# Fitting a minibinder to a helical site on a BAR domain-containing protein

A long helical surface poses a chemical problem: its hydrophobic side chains lie among charged and polar ones, so a binder must cover the former while accommodating the latter. Here the target is a BAR domain-containing protein from Trichomonas vaginalis, and the binder has 91 residues. All structures and binding outcomes below are computed, and none has been measured.

Target sequence: MLWQIRDKDRRGKVWNEQIRPAMFEMKRAIDALVVLAGKVSEYNAKMNPQCSKCKAAMRKYNYSVKEIERMRNDYADLKKEAEKPAEDKMNMLEFLNKNYPTAEDFLLSDVKKKYKETFGIVKTFDVLTEEIEATKLFRISNIHRTIHVKRL

Starting binder: SLEEVLKMLEELNKKGKIIEKFIDDNKELTIEQIVILIDQPKEAFNDLENILNNYDLDEETMIKVLKVILLIIKVQKKLIKKIKKKLKRMQ

Structure prediction before any mutation:
Amino acid sequence: MLWQIRDKDRRGKVWNEQIRPAMFEMKRAIDALVVLAGKVSEYNAKMNPQCSKCKAAMRKYNYSVKEIERMRNDYADLKKEAEKPAEDKMNMLEFLNKNYPTAEDFLLSDVKKKYKETFGIVKTFDVLTEEIEATKLFRISNIHRTIHVKRL
Amino acid sequence: SLEEVLKMLEELNKKGKIIEKFIDDNKELTIEQIVILIDQPKEAFNDLENILNNYDLDEETMIKVLKVILLIIKVQKKLIKKIKKKLKRMQ
């Protein structure tokens, strides 16, 4: 538990100060390699096809161009994972216990408002209900057209 | 001049091999170290583009340009793989 909490705290700061700059430099380097690949391709059209050393070097280069494309795909995957919402760093149970540590009964509308204030994300009542019930420590009760969250 | 181009290509190749050896000898690089190393070929990219744009290279010189570019690709691939592994461990 404490180890996992420390990793989450480190990840937040390490993300902003180290990971984001690293991803920026990685993208810049990949983009520079793509530009060079285009220039070499232009030059290859001018090279003497009878030069066996030129052919061998160009075959190695052409294979490496495929690796540049793989690096672009890897970057896109990492960017998608890295830009996941902050909600992935605090689950629904942790969120409810932080915001309602002693409350036995509170409004789902208030949960929706606080969730938006905390994560910048708007979830529907249906999605919130699913996630709250999945904690198995809270239940949803509909009282006179008002939806309540009750601690079990 | 061609002489300046050949000297520049030799220096770029030497620098790339030093960086490759450093990466190979240091299996546990920090994210900060990896970022510094990713940035190292910034000037090399500009130099190589200038050479390819502004000079009419013979076959021997063009092979040397390709060898430098291949070394940079090799080094960058190693660095990107390392940072990818570190980022996945943190997620």

The binder meets the target mainly through helices 2 and 3. Each step alters the working design, the best so far, and is compared with it. Swaps always refer to binder residues.

## 1. L87→I

With L87→I, predicted affinity increases. Leucine, late in helix 3, lies against the target's I19 and L78. Isoleucine keeps L78 and exchanges I19 for A22 and M23, while helix 2 gives up some nearby contacts. Both side chains are hydrophobic and equal in size, so the gain probably reflects shape. I87 joins the working design.

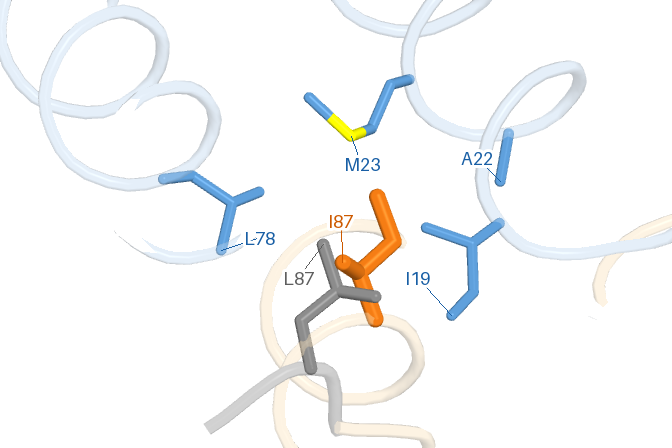
L87→I near the target's I19, A22, M23 and L78, with the old side chain gray, the new one orange and target residues blue. These views use one predicted model apiece and draw its polar contacts as dashes; a bond that most other predictions lack is treated as absent in the text.

## 2. D39→E + K84→R

The pair D39→E + K84→R leaves predicted affinity essentially unchanged. On helix 2, glutamate keeps aspartate's salt bridge to the target's R28 and remains near the like-charged E25. On helix 3, arginine still touches the target's M26 but trades lysine's salt bridge with D74 for packing against L78. Both swaps preserve charge, which may explain the tolerance. Neither is kept.

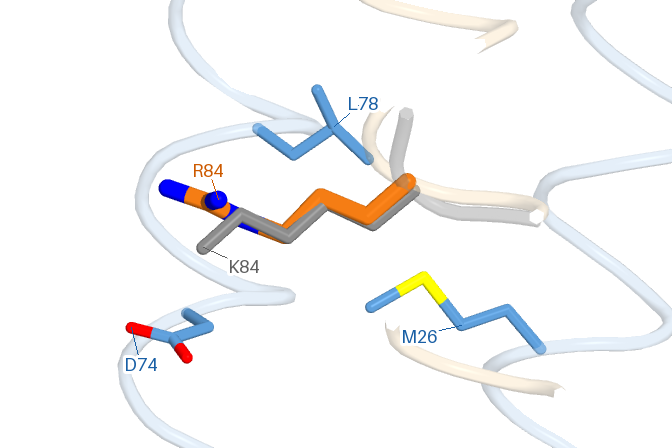
K84→R with the target's M26, D74 and L78.

## 3. M90→L

After M90→L, predicted affinity is about the same. Methionine, at the end of helix 3, touches the target's Q18 and I19; leucine retains both and adds V14. Either hydrophobic side chain seems adequate at this edge of the interface, and M90 stays.

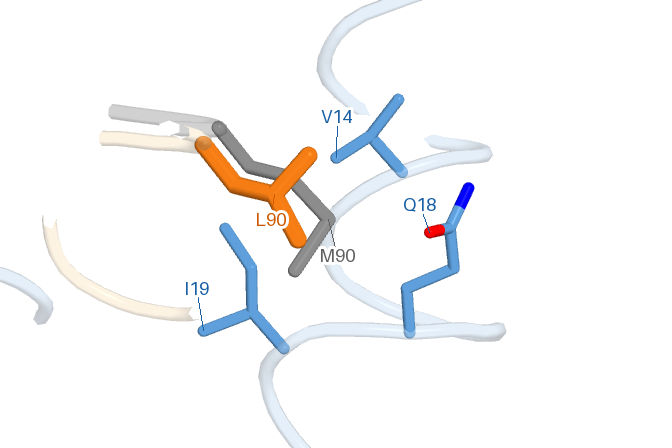
M90→L beside the target's V14, Q18 and I19.

## 4. L52→R

L52→R makes predicted affinity much lower. Leucine on helix 2 rests against the target's K39 and Y43. With arginine, the binder adopts a different pose, in which R52 packs against and hydrogen-bonds to the target's Y61. Plausibly, a positive charge beside K39 is a poor substitute for compact nonpolar packing. L52 is retained.

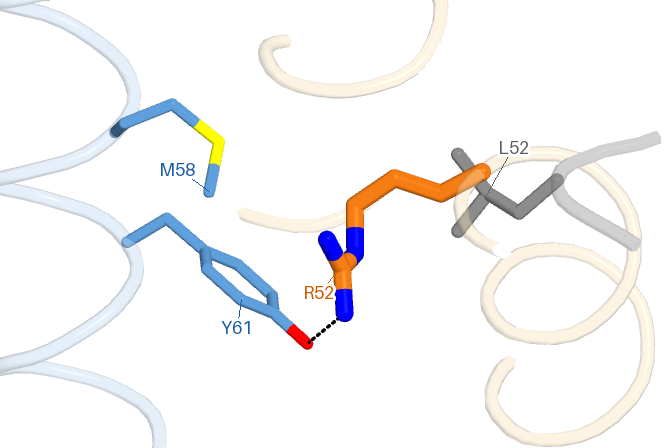
L52→R with the target's M58 and Y61, the old binder superimposed on the new pose.

## 5. I83→K

Predicted affinity decreases sharply with I83→K. Isoleucine on helix 3 covers the target's A22 and M26, both nonpolar. The lysine variant yields no reliable binding arrangement, so its contacts cannot be interpreted. The cost of burying a charge on that patch is a likely cause. The swap is dropped.

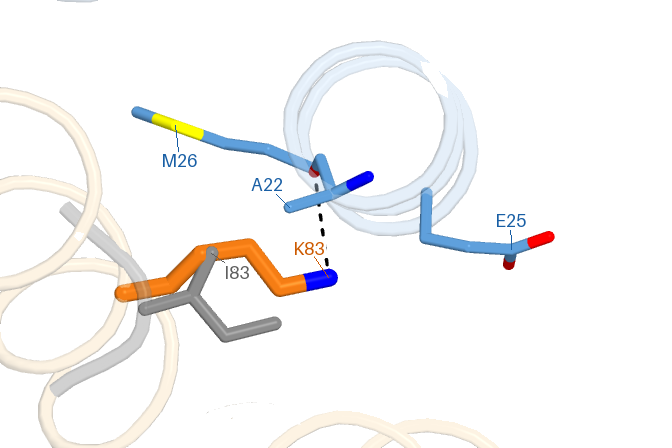
I83→K near the target's A22, E25 and M26.

## 6. L48→Q

For L48→Q, predicted affinity is far lower. Leucine on helix 2 only grazes the target's L36, yet with glutamine the binder sits differently and position 48 has no consistent target contact. So slight a contact hardly explains the loss; leucine may also help hold the binder's own helices together. L48 stays.

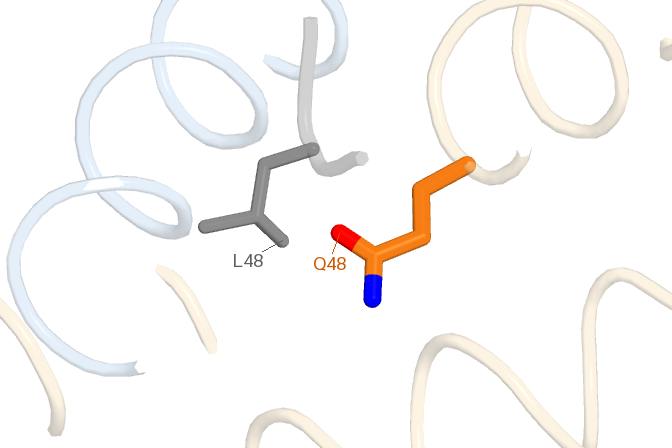
L48→Q, with the old binder superimposed on the new pose and no target residue near enough to draw.

## 7. I31→M

I31→M has no appreciable effect on predicted affinity. Isoleucine on helix 2 touches the target's A22, and the longer methionine reaches Q18 as well. The binder's V35 and I38 also pick up contacts, while its I69 loses the target's L36. Extra contacts need not add up to a better design, and the swap is not adopted.

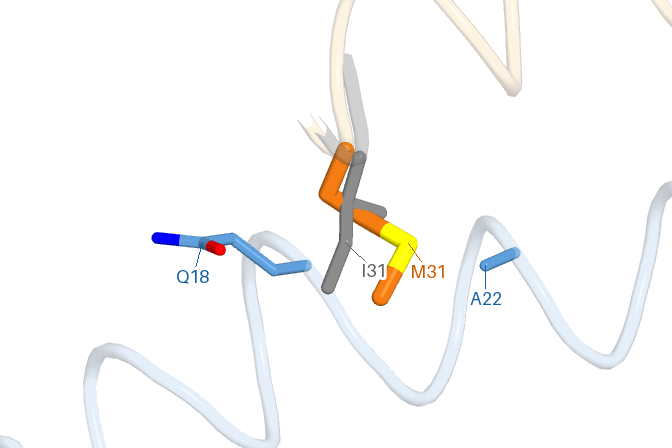
I31→M with the target's Q18 and A22, the old binder overlaid on the new pose.

## 8. I31→L + N53→D

With I31→L + N53→D, both on helix 2, predicted affinity is higher. Leucine extends the contact from the target's A22 to Q18. Aspartate turns asparagine's hydrogen bond with the target's K39 into a salt bridge. Charge pairing is an appealing explanation, since methionine reached Q18 without benefit, but neither swap is tested alone. Both are carried forward.

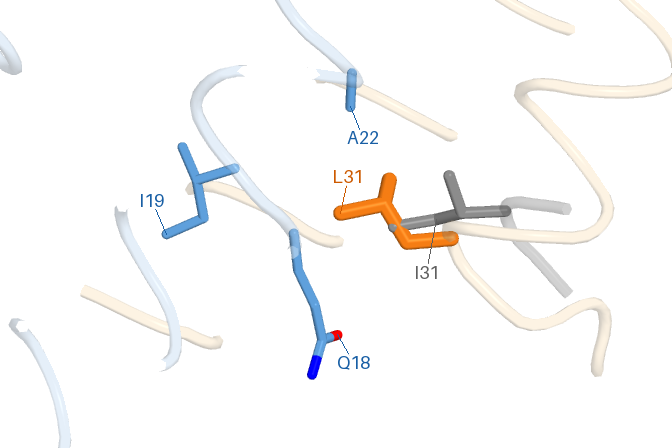
I31→L against the target's Q18, I19 and A22.

## 9. F45→Y

Predicted affinity increases with F45→Y. Phenylalanine on helix 2 lies across the target's A32, L33 and L36, whereas tyrosine contacts only A32 and L33. The aromatic ring still covers nonpolar surface, but the added hydroxyl shows no hydrogen bond to the target, so the contacts leave the gain unexplained. Y45 enters the working design.

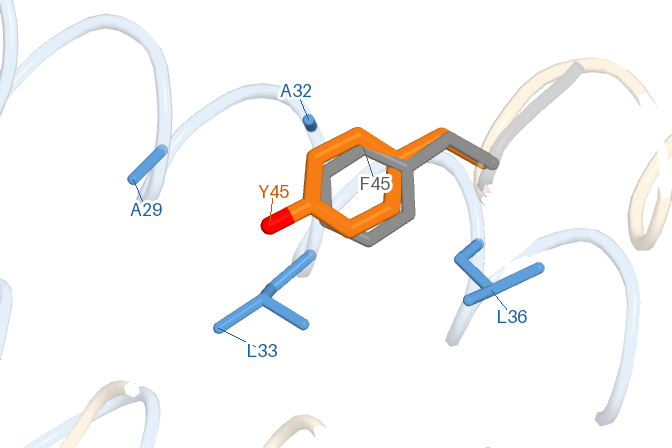
F45→Y with the target's A29, A32, L33 and L36.

## 10. I80→W + K84→N

Under I80→W + K84→N, predicted affinity decreases. On helix 3, isoleucine nestles among the target's M26, I30 and M71, while lysine touches L78 and pairs with D74. After the swaps the pose shifts: tryptophan lies on the target's L33 and L36, and asparagine just brushes L36. Excess bulk, the lost salt bridge or both could be responsible. Both swaps are discarded.

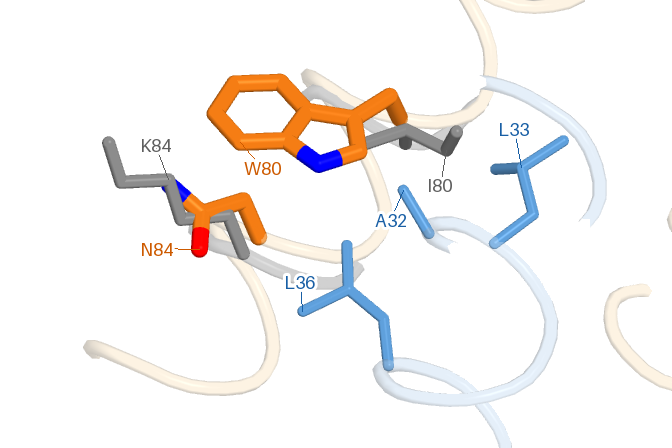
I80→W + K84→N with the target's A32, L33 and L36, the old binder superimposed on the new pose.

## 11. L66→W + L70→E

L66→W + L70→E gives higher predicted affinity. Tryptophan on helix 3 keeps leucine's contacts with the target's A57, M58 and Y61, extends to M47 and N44, and hydrogen-bonds to N44. An indole suits such mixed surroundings, offering a broad nonpolar face and a hydrogen-bond donor.

One turn along, glutamate preserves leucine's packing against the target's K60 and Y61 and adds a hydrogen bond to the Y61 backbone. The binder's E59 also gains contacts with the target's loop at P49 and Q50. This comparison cannot divide the credit, and both swaps are kept.

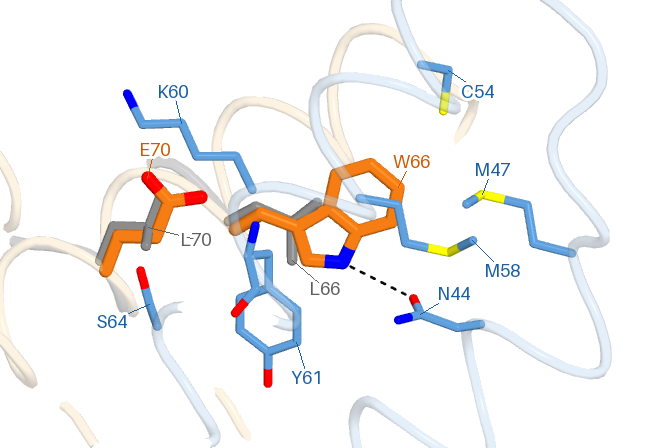
L66→W + L70→E among the target's N44, M47, M58, K60 and Y61.

## 12. L48→E

With L48→E, predicted affinity decreases greatly. Leucine packs against the target's L36; glutamate finds no lasting partner on the target, and the pose changes. Neutral glutamine fared similarly, so the loss of hydrophobic character is a likelier cause than charge alone. Leucine remains.

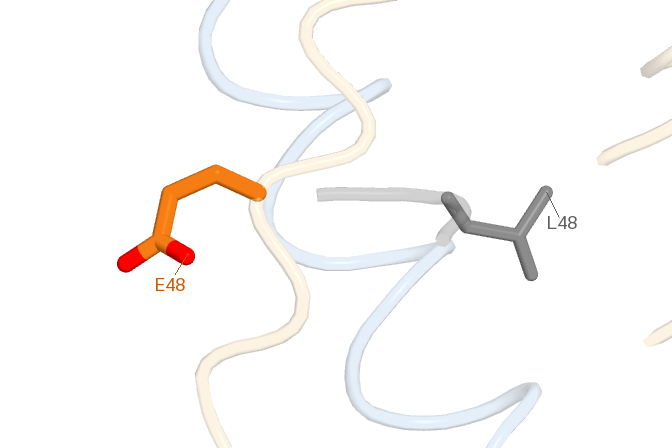
L48→E, with the old binder overlaid on the new pose and no target residue close enough to show.

## 13. E70→K

Predicted affinity is much lower after E70→K. Glutamate's packing against the target's K60 and Y61 disappears, along with its hydrogen bond to the backbone. The binder takes another pose, where lysine makes no stable target contact. Repulsion from K60 is a reasonable inference, and E70 stays.

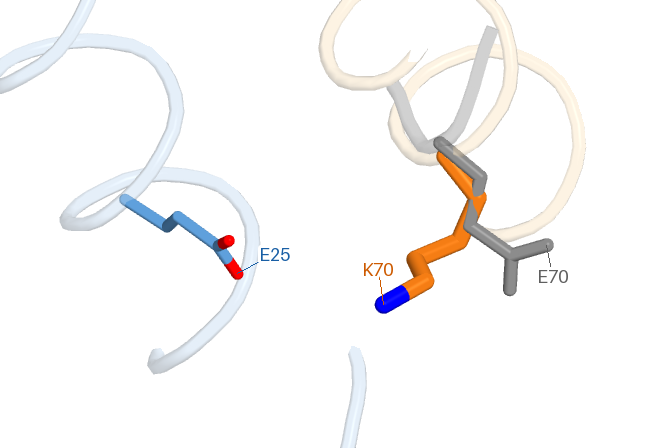
E70→K with the target's E25, the old binder superimposed on the new pose.

## 14. N26→R + E70→L

For N26→R + E70→L, predicted affinity is lower. Binder position 26 lies in a loop and has no consistent target contact with either side chain. Leucine at 70 still touches the target's K60 but loses Y61, hydrogen bond included, and the binder's E59 lets go of P49 and Q50. The contacts point toward position 70, although a paired swap cannot establish that. Neither is kept.

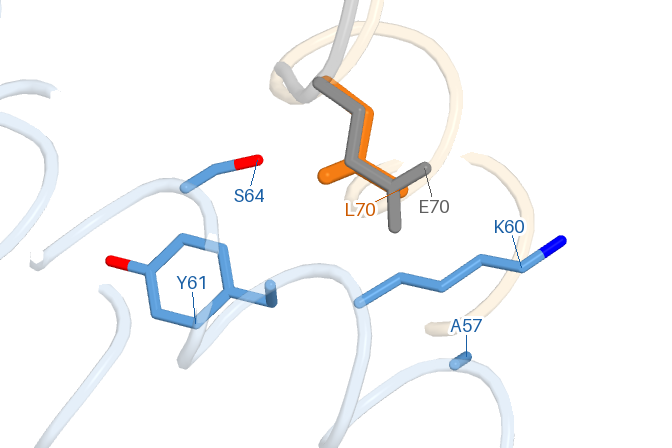
E70→L with the target's A57, K60, Y61 and S64.

## 15. E70→L

With E70→L alone, predicted affinity decreases. Again leucine retains only the target's K60, and the hydrogen bonds to the Y61 and Q50 backbones are lost. N26→R is therefore not needed for the decline. With W66 present, glutamate itself contributes, probably through its hydrogen bond and its negative charge near K60. The working design keeps E70.

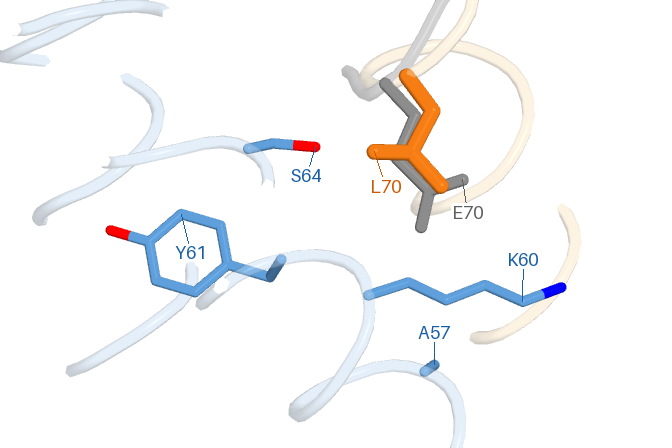
E70→L on its own, beside the target's A57, K60, Y61 and S64.

## What the predictions favor

The best design is the one from step 11, carrying I31→L + F45→Y + N53→D + L66→W + L70→E + L87→I. Its predicted affinity is much higher than the starting binder's, and its interface is modelled with confidence.

Final binder: SLEEVLKMLEELNKKGKIIEKFIDDNKELTLEQIVILIDQPKEAYNDLENILDNYDLDEETMIKVWKVIELIIKVQKKLIKKIKKKIKRMQ

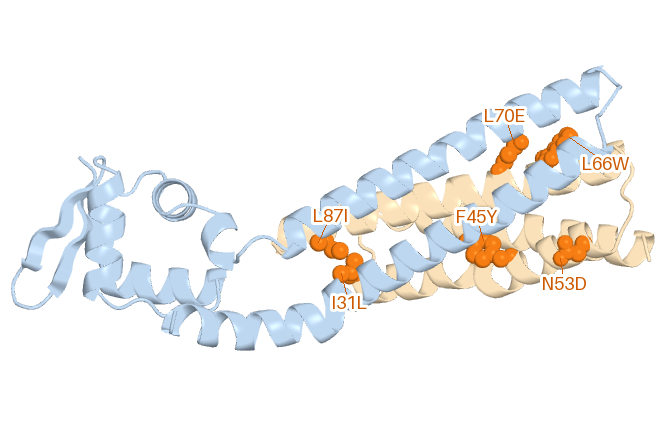
The final complex, with the target pale blue, the binder pale orange and side chains that differ from the start as orange spheres.

The predictions favor a core of aliphatic binder residues: L48 on the target's L36, L52 against K39 and Y43, I80 and I83 around M26, and I87 on I19 and L78. Aromatics suit two places, with Y45 over the target's A32 and L33 and W66 between N44 and Y61, though tryptophan's own contribution is not isolated. Edge positions 31 and 90 accept more than one hydrophobic side chain.

Around that core, the favored design complements the target's charges. The binder's E70 sits beside K60 and bonds to the Y61 backbone, while its D39, D53, K77 and K84 pair with the target's R28, K39, E67 and D74, respectively.

The predictions argue most strongly against positive side chains at binder positions 52, 70 and 83, and polar or acidic ones at 48. They also disfavor leucine at 70 alongside W66, and tryptophan at 80 combined with asparagine at 84.